Mutating a minibinder against Replication factor A protein 3

The target is Replication factor A protein 3 from Physalacriaceae.

Target sequence: MSTNTDVSPRVNSAHMQRFIGKTVRLPCKIKTYSTDGGSATVTTSDDGEVVVHLMPNMEITTTYAEFIGTVVDAGTLKMMGVVGMGEELDLSLVNKVVEVIHDKRFFERIFS

Starting binder sequence: EDVEINEEFFEDFEKNRDDPEKAERFVRAFVKKKYRIFKEEGYSEEDTKELIKALVVKFFGPEYLNYIKDELDQ

Computed backbone of the complex, before any changes:
């Protein structure tokens, strides 16, 4: 039986590198799509820029989203899923939360 | 008053999350229980508030912070 603590960790751009090869959740604002629709550039909660490799025929209709995917490198995520987050997400508040999640006082005991 | 925070709790939240009043009740019940537990474990008031905000994001999603920010940011 999996617990709710099995949910992939949320990250911002600063924490991407340490999760290379692992599955994460990336809350973000969608900036642009590539012309072929194969990728999107997003703004992360720490105001970074990440490229998300999209699944074929992906359509995301909200301004904010949370991608679930595998970290390819410090600036690239390979999408596995997405949750739309509407038009009004406070990314700066989300970023404060992401930093608490990864605080070493708490990460192993509470968030991992 | 001891709400169990378990798989059934979250399954019930997911069934009811489209009703804002019900969704708010689930989030507030979670917050109340986690606040008590963290205080009993000796966490400071400041750390308790930050940890609860992070757990709300983890288990409910970032959109649910609005239900509790008046309570936790005061």

Every structure and outcome here comes from computation, not from measured binding.

Step 1. Binder L55, in helix 3, rests against target I110 and F111. What does L55H do?

Prediction: Computed binding goes up, and this variant becomes the incumbent, the best design so far. H55 touches I110 but not F111. Nearby, binder F38 and L51 gain contact with target R109, while polar links to target R105 and R109 are lost. These mixed changes do not clearly explain the gain.

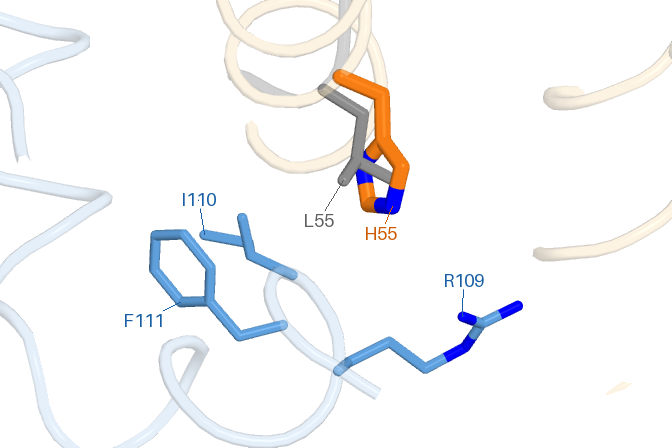
L55H beside target R109, I110 and F111, with the old side chain gray, the new one orange and target residues blue. Each close-up shows one of several predicted models, with close polar atoms joined by dashes; the text counts only contacts that most of the models share.

Step 2. In helix 4, binder L65 lies against target L93, V94 and V97. How does L65E fare?

Prediction: The variant is predicted to bind far worse, so the incumbent stays. No reliable bound arrangement emerges, probably because burying a carboxylate among hydrophobic side chains is costly.

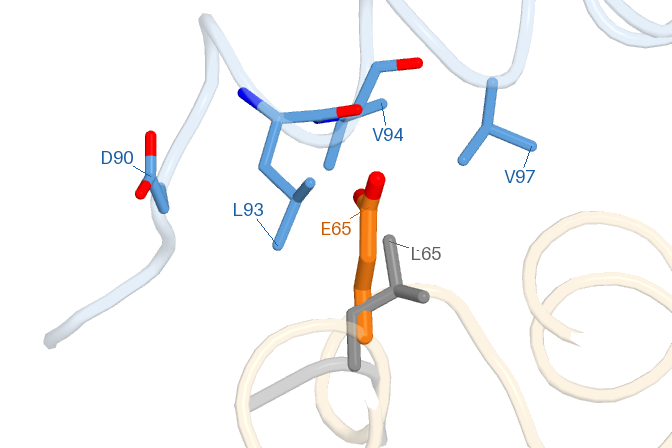
L65E laid onto the earlier design's pose, with target D90, L93, V94 and V97.

Step 3. Binder K39, in helix 2, has no lasting target contact, while N66, in helix 4, hydrogen bonds to the backbone of target E88. What follows from K39R with N66Q?

Prediction: Predicted affinity is about the same, and neither mutation is kept. R39 also makes no stable contact, and Q66 only grazes E88, suggesting that the hydrogen bond is not essential.

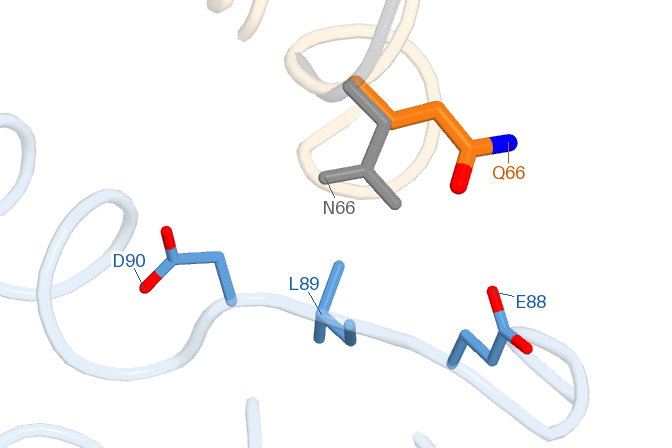
N66Q with target E88, L89 and D90.

Step 4. Binder A54, in helix 3, touches target I110. What happens with A54I?

Prediction: Computed binding goes down sharply, and alanine stays. The binder can no longer be placed with confidence. A likely reason is that a branched side chain crowds a space that fits a methyl group.

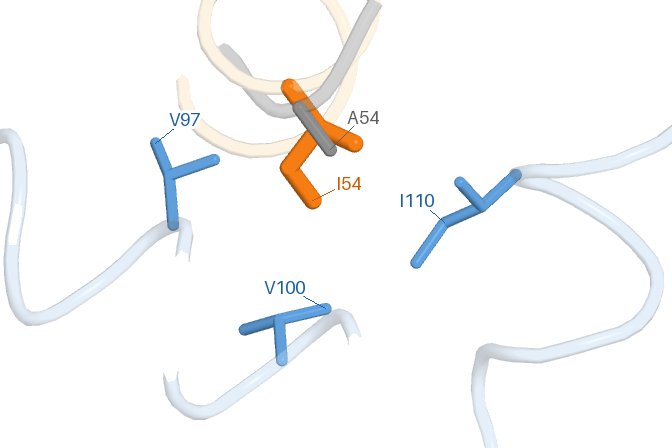
A54I with target V97, V100 and I110.

Step 5. Binder E50, also in helix 3, leans on target V100. What is the effect of E50D?

Prediction: Predicted affinity is much higher, and E50D joins L55H in the incumbent. D50 still touches V100. Binder Y43 regains its hydrogen bond to target R109, binder D47 regains its salt bridge with target R105, and binder L51 meets target F111, while binder F38, E41 and L51 let go of R109. The shorter acid may allow the helix to settle more favorably.

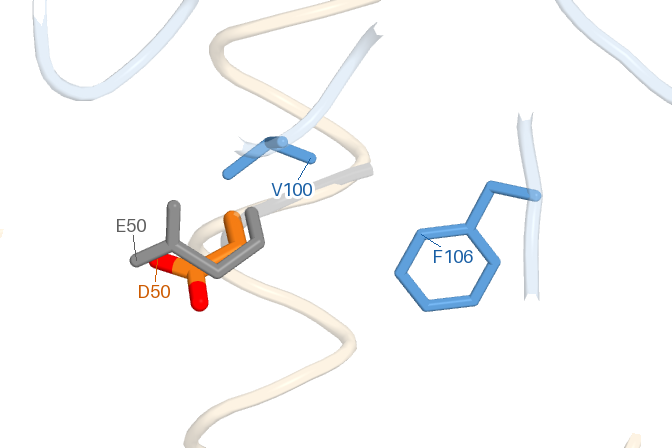
E50D with target V100 and F106.

Step 6. In the incumbent, binder H55 sits against target F111. How does H55A compare?

Prediction: It is predicted to bind much worse, so histidine stays. The modelled complex becomes uncertain. Since both leucine and histidine reach target I110 or F111, alanine is probably too short to support this part of the interface.

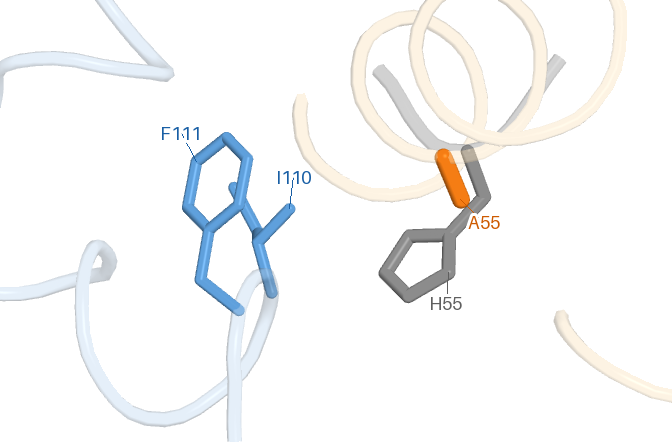
H55A with target I110 and F111.

Step 7. Binder K69, in helix 4, forms a salt bridge with target D90 and touches target L93. What does K69E do?

Prediction: Computed binding goes down, and the mutation is dropped. E69 still touches L93 but brings a negative charge close to D90, probably turning attraction into repulsion.

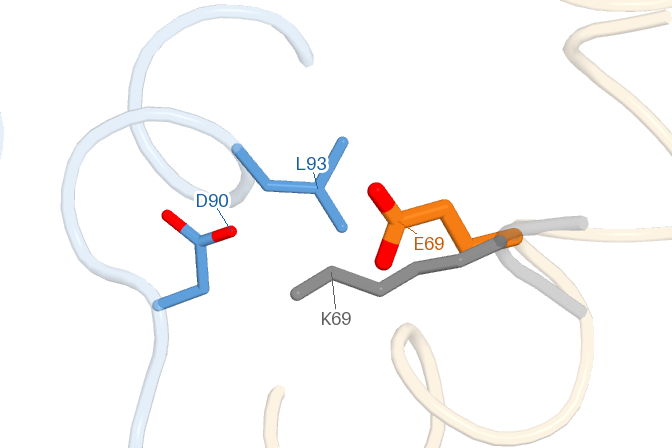
K69E with target D90 and L93.

Step 8. What if the same lysine, with its contacts to target D90 and L93, undergoes K69F?

Prediction: Predicted affinity is lower, and lysine remains. F69 finds no stable partner, and contacts shift elsewhere, including loss of the hydrogen bond from binder Y43 to target R109. Both K69E and K69F remove the D90 salt bridge, a plausible shared cause.

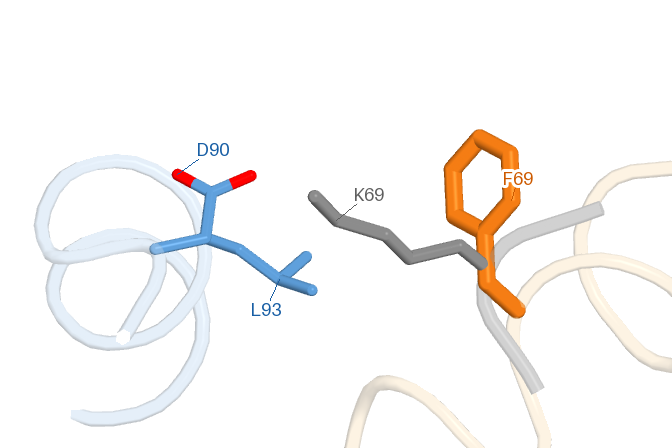
K69F with target D90 and L93.

Step 9. Binder D50 contacts target V100 from helix 3. How does D50L fare?

Prediction: Computed binding falls steeply, and aspartate stays. L50 touches both V100 and target F106, but the surrounding contact changes of step 5 are reversed, costing the Y43 and D47 polar links on the binder. With glutamate and leucine both behind aspartate, that arrangement appears to matter more than added hydrophobic contact here.

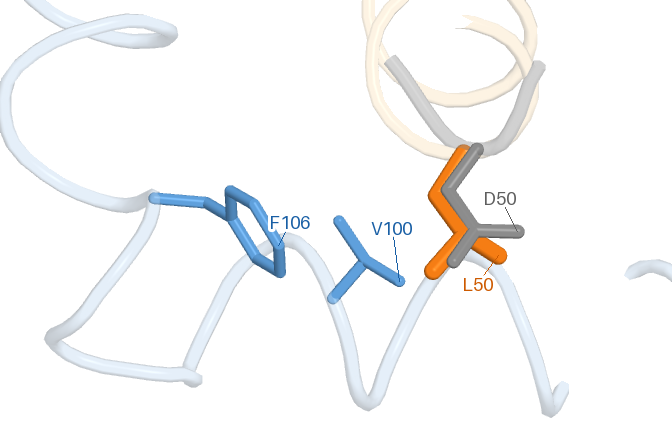
D50L with target V100 and F106.

Step 10. Binder L65 covers target L93, V94 and V97. What comes of L65V?

Prediction: The variant is predicted to bind far worse and is set aside. V65 reaches only L93. Hydrophobic character alone seems insufficient, as the shorter valine cannot span the patch and is also less suited to a helix.

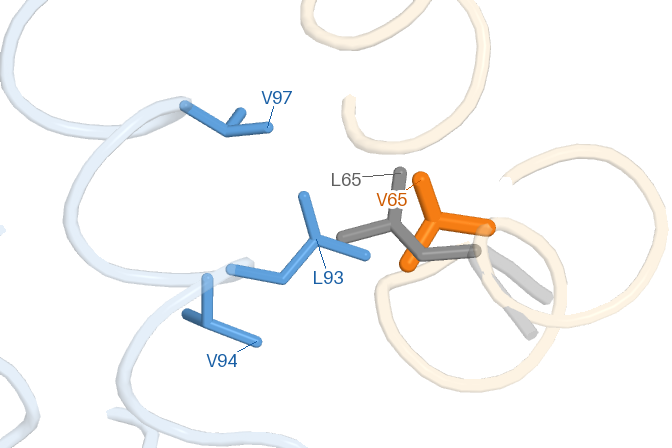
L65V with target L93, V94 and V97.

Step 11. Binder Q74, at the C-terminus, has no consistent contact with the target. What does Q74E do?

Prediction: Computed binding is essentially unchanged, and the incumbent stands. E74 does not engage the target either, so the added charge probably has little to act on.

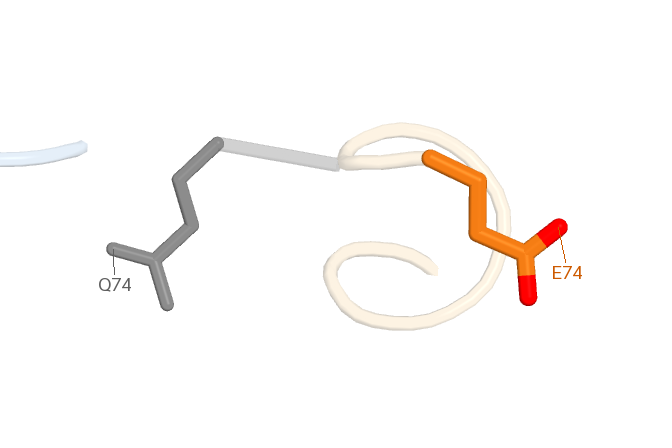
Q74E with the old binder laid onto the new pose and no target residue near enough to draw.

Step 12. Binder V57, in helix 3, touches target R10 and V97 and makes a backbone hydrogen bond to R10. Binder K69 pairs with target D90 and touches target L93. What happens with V57K and K69A together?

Prediction: Predicted affinity is much lower, and both are discarded. No dependable complex is modelled. K57 would put positive charge near R10 and hydrophobic V97, and A69 cannot form a salt bridge. Either could contribute, and this step cannot separate them.

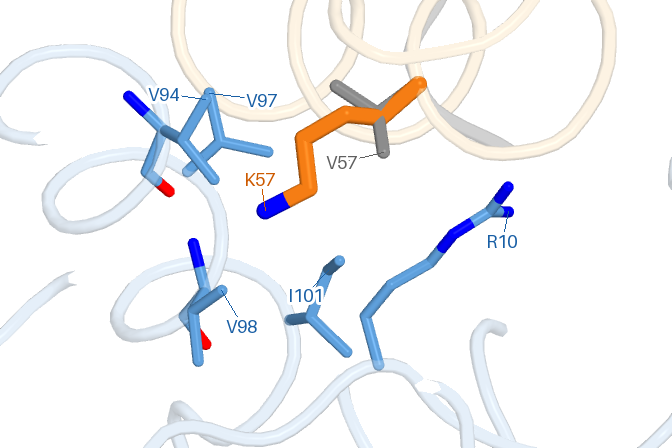
V57K laid onto the earlier design's pose, with target R10, V94, V97, V98 and I101.

Step 13. Binder R17, in a loop, just brushes target S2. How does R17Q compare?

Prediction: It is predicted to bind about as well and is not carried forward. Q17 has no persistent target contact, suggesting that the glancing touch contributes little.

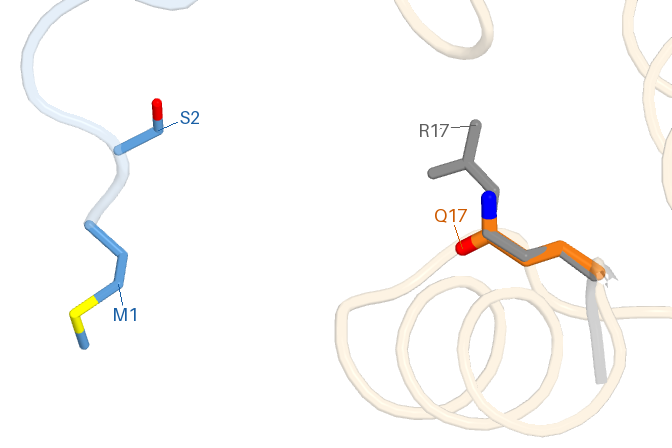
R17Q with target M1 and S2.

Step 14. Binder L65 nestles among target L93, V94 and V97. What is the effect of L65R?

Prediction: Computed binding drops a long way, and leucine is retained. The binder's placement becomes unreliable, as with glutamate. This hydrophobic patch appears to reject charge of either sign.

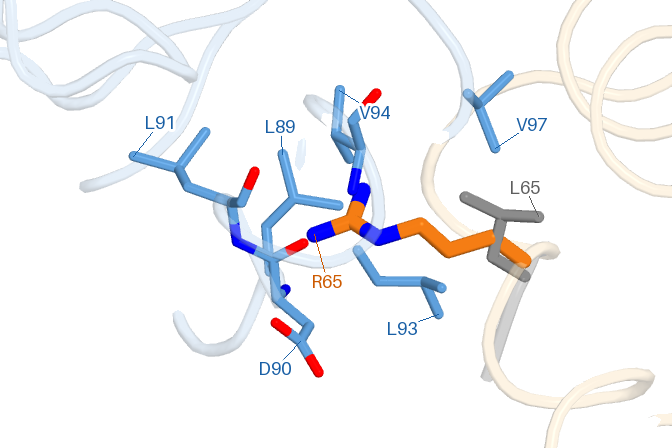
L65R laid onto the earlier design's pose, with target L89, D90, L91, L93, V94 and V97.

Step 15. Binder I52 lies in helix 3 without any regular target contact. What does I52T do?

Prediction: Predicted affinity is higher, and I52T enters the incumbent alongside E50D and L55H. T52 makes no regular target contact either, so the contacts do not explain the improvement.

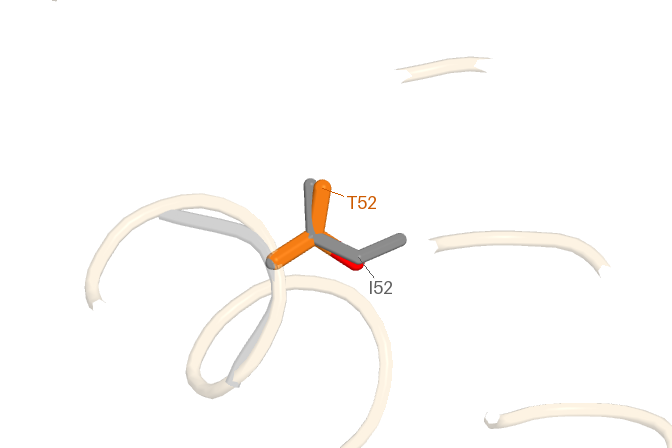
I52T, with no target residue close enough to show.

Step 16. Binder D2, in the N-terminal loop, has no settled partner on the target. What comes of D2N?

Prediction: Computed binding holds roughly level, and the incumbent is unchanged. N2 also lacks a partner, so this charge probably matters little to the interface.

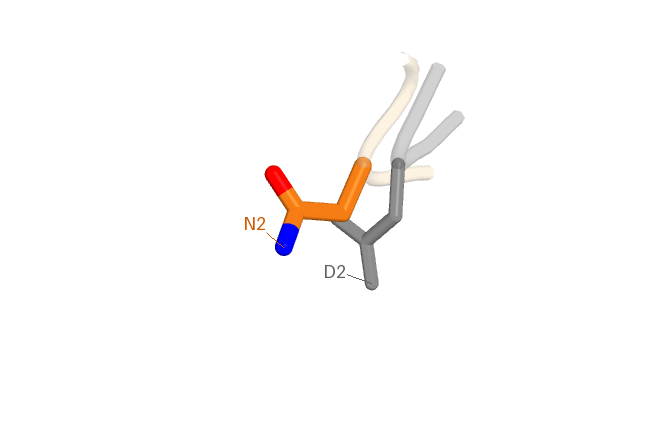
D2N, with no target residue within drawing range.

Step 17. Binder F59, in helix 3, touches target N4, and binder E63, in helix 4, touches target M85. How do F59Y and E63Y fare together?

Prediction: The variant is predicted to bind better, and both mutations are kept. Y59 has no lasting target contact, while Y63 stays against M85. An aromatic ring may suit methionine better than a carboxylate does, but neither mutation is tested alone, so the gain belongs to the pair.

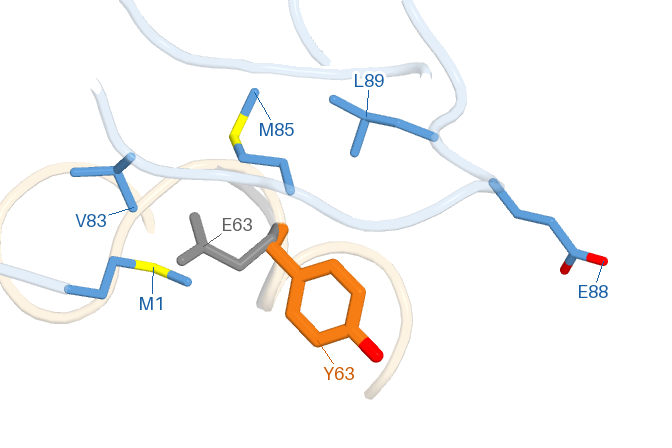
E63Y with target M1, V83, M85, E88 and L89.

The best design overall carries E50D, I52T, L55H, F59Y and E63Y, and is predicted to bind far better than the starting binder.

Final binder sequence: EDVEINEEFFEDFEKNRDDPEKAERFVRAFVKKKYRIFKEEGYSEEDTKDLTKAHVVKYFGPYYLNYIKDELDQ

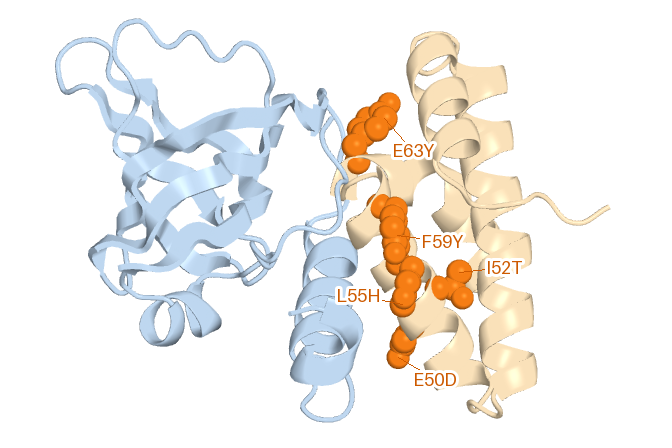
The whole final complex, with the target pale blue, the binder pale orange and side chains that differ from the start as orange spheres.

The predictions favor a binder that fits two hydrophobic areas of the target closely. Target L93, V94 and V97 are best served by leucine at binder position 65, with binder V57 alongside on target V97 and R10, and binder P62 and Y63 against target M85. Around target F106, I110 and F111, the favored helix 3 offers L51, a small alanine at 54, histidine at 55 and K58, which hydrogen bonds to the backbone of target I110. Binder L51, K58 and P62 are never varied, so their roles rest on modelled contacts alone.

Around these areas, the predictions favor complementary polar groups: lysine at binder position 69 facing target D90, and a short aspartate at binder position 50, which accompanies the links from binder D47 to target R105 and from binder Y43 to target R109. On the binder, they disfavor a charged or shorter side chain at 65, isoleucine's bulk at 54, trimming 55 to alanine, glutamate or leucine at 50, and giving up the positive charge at 69.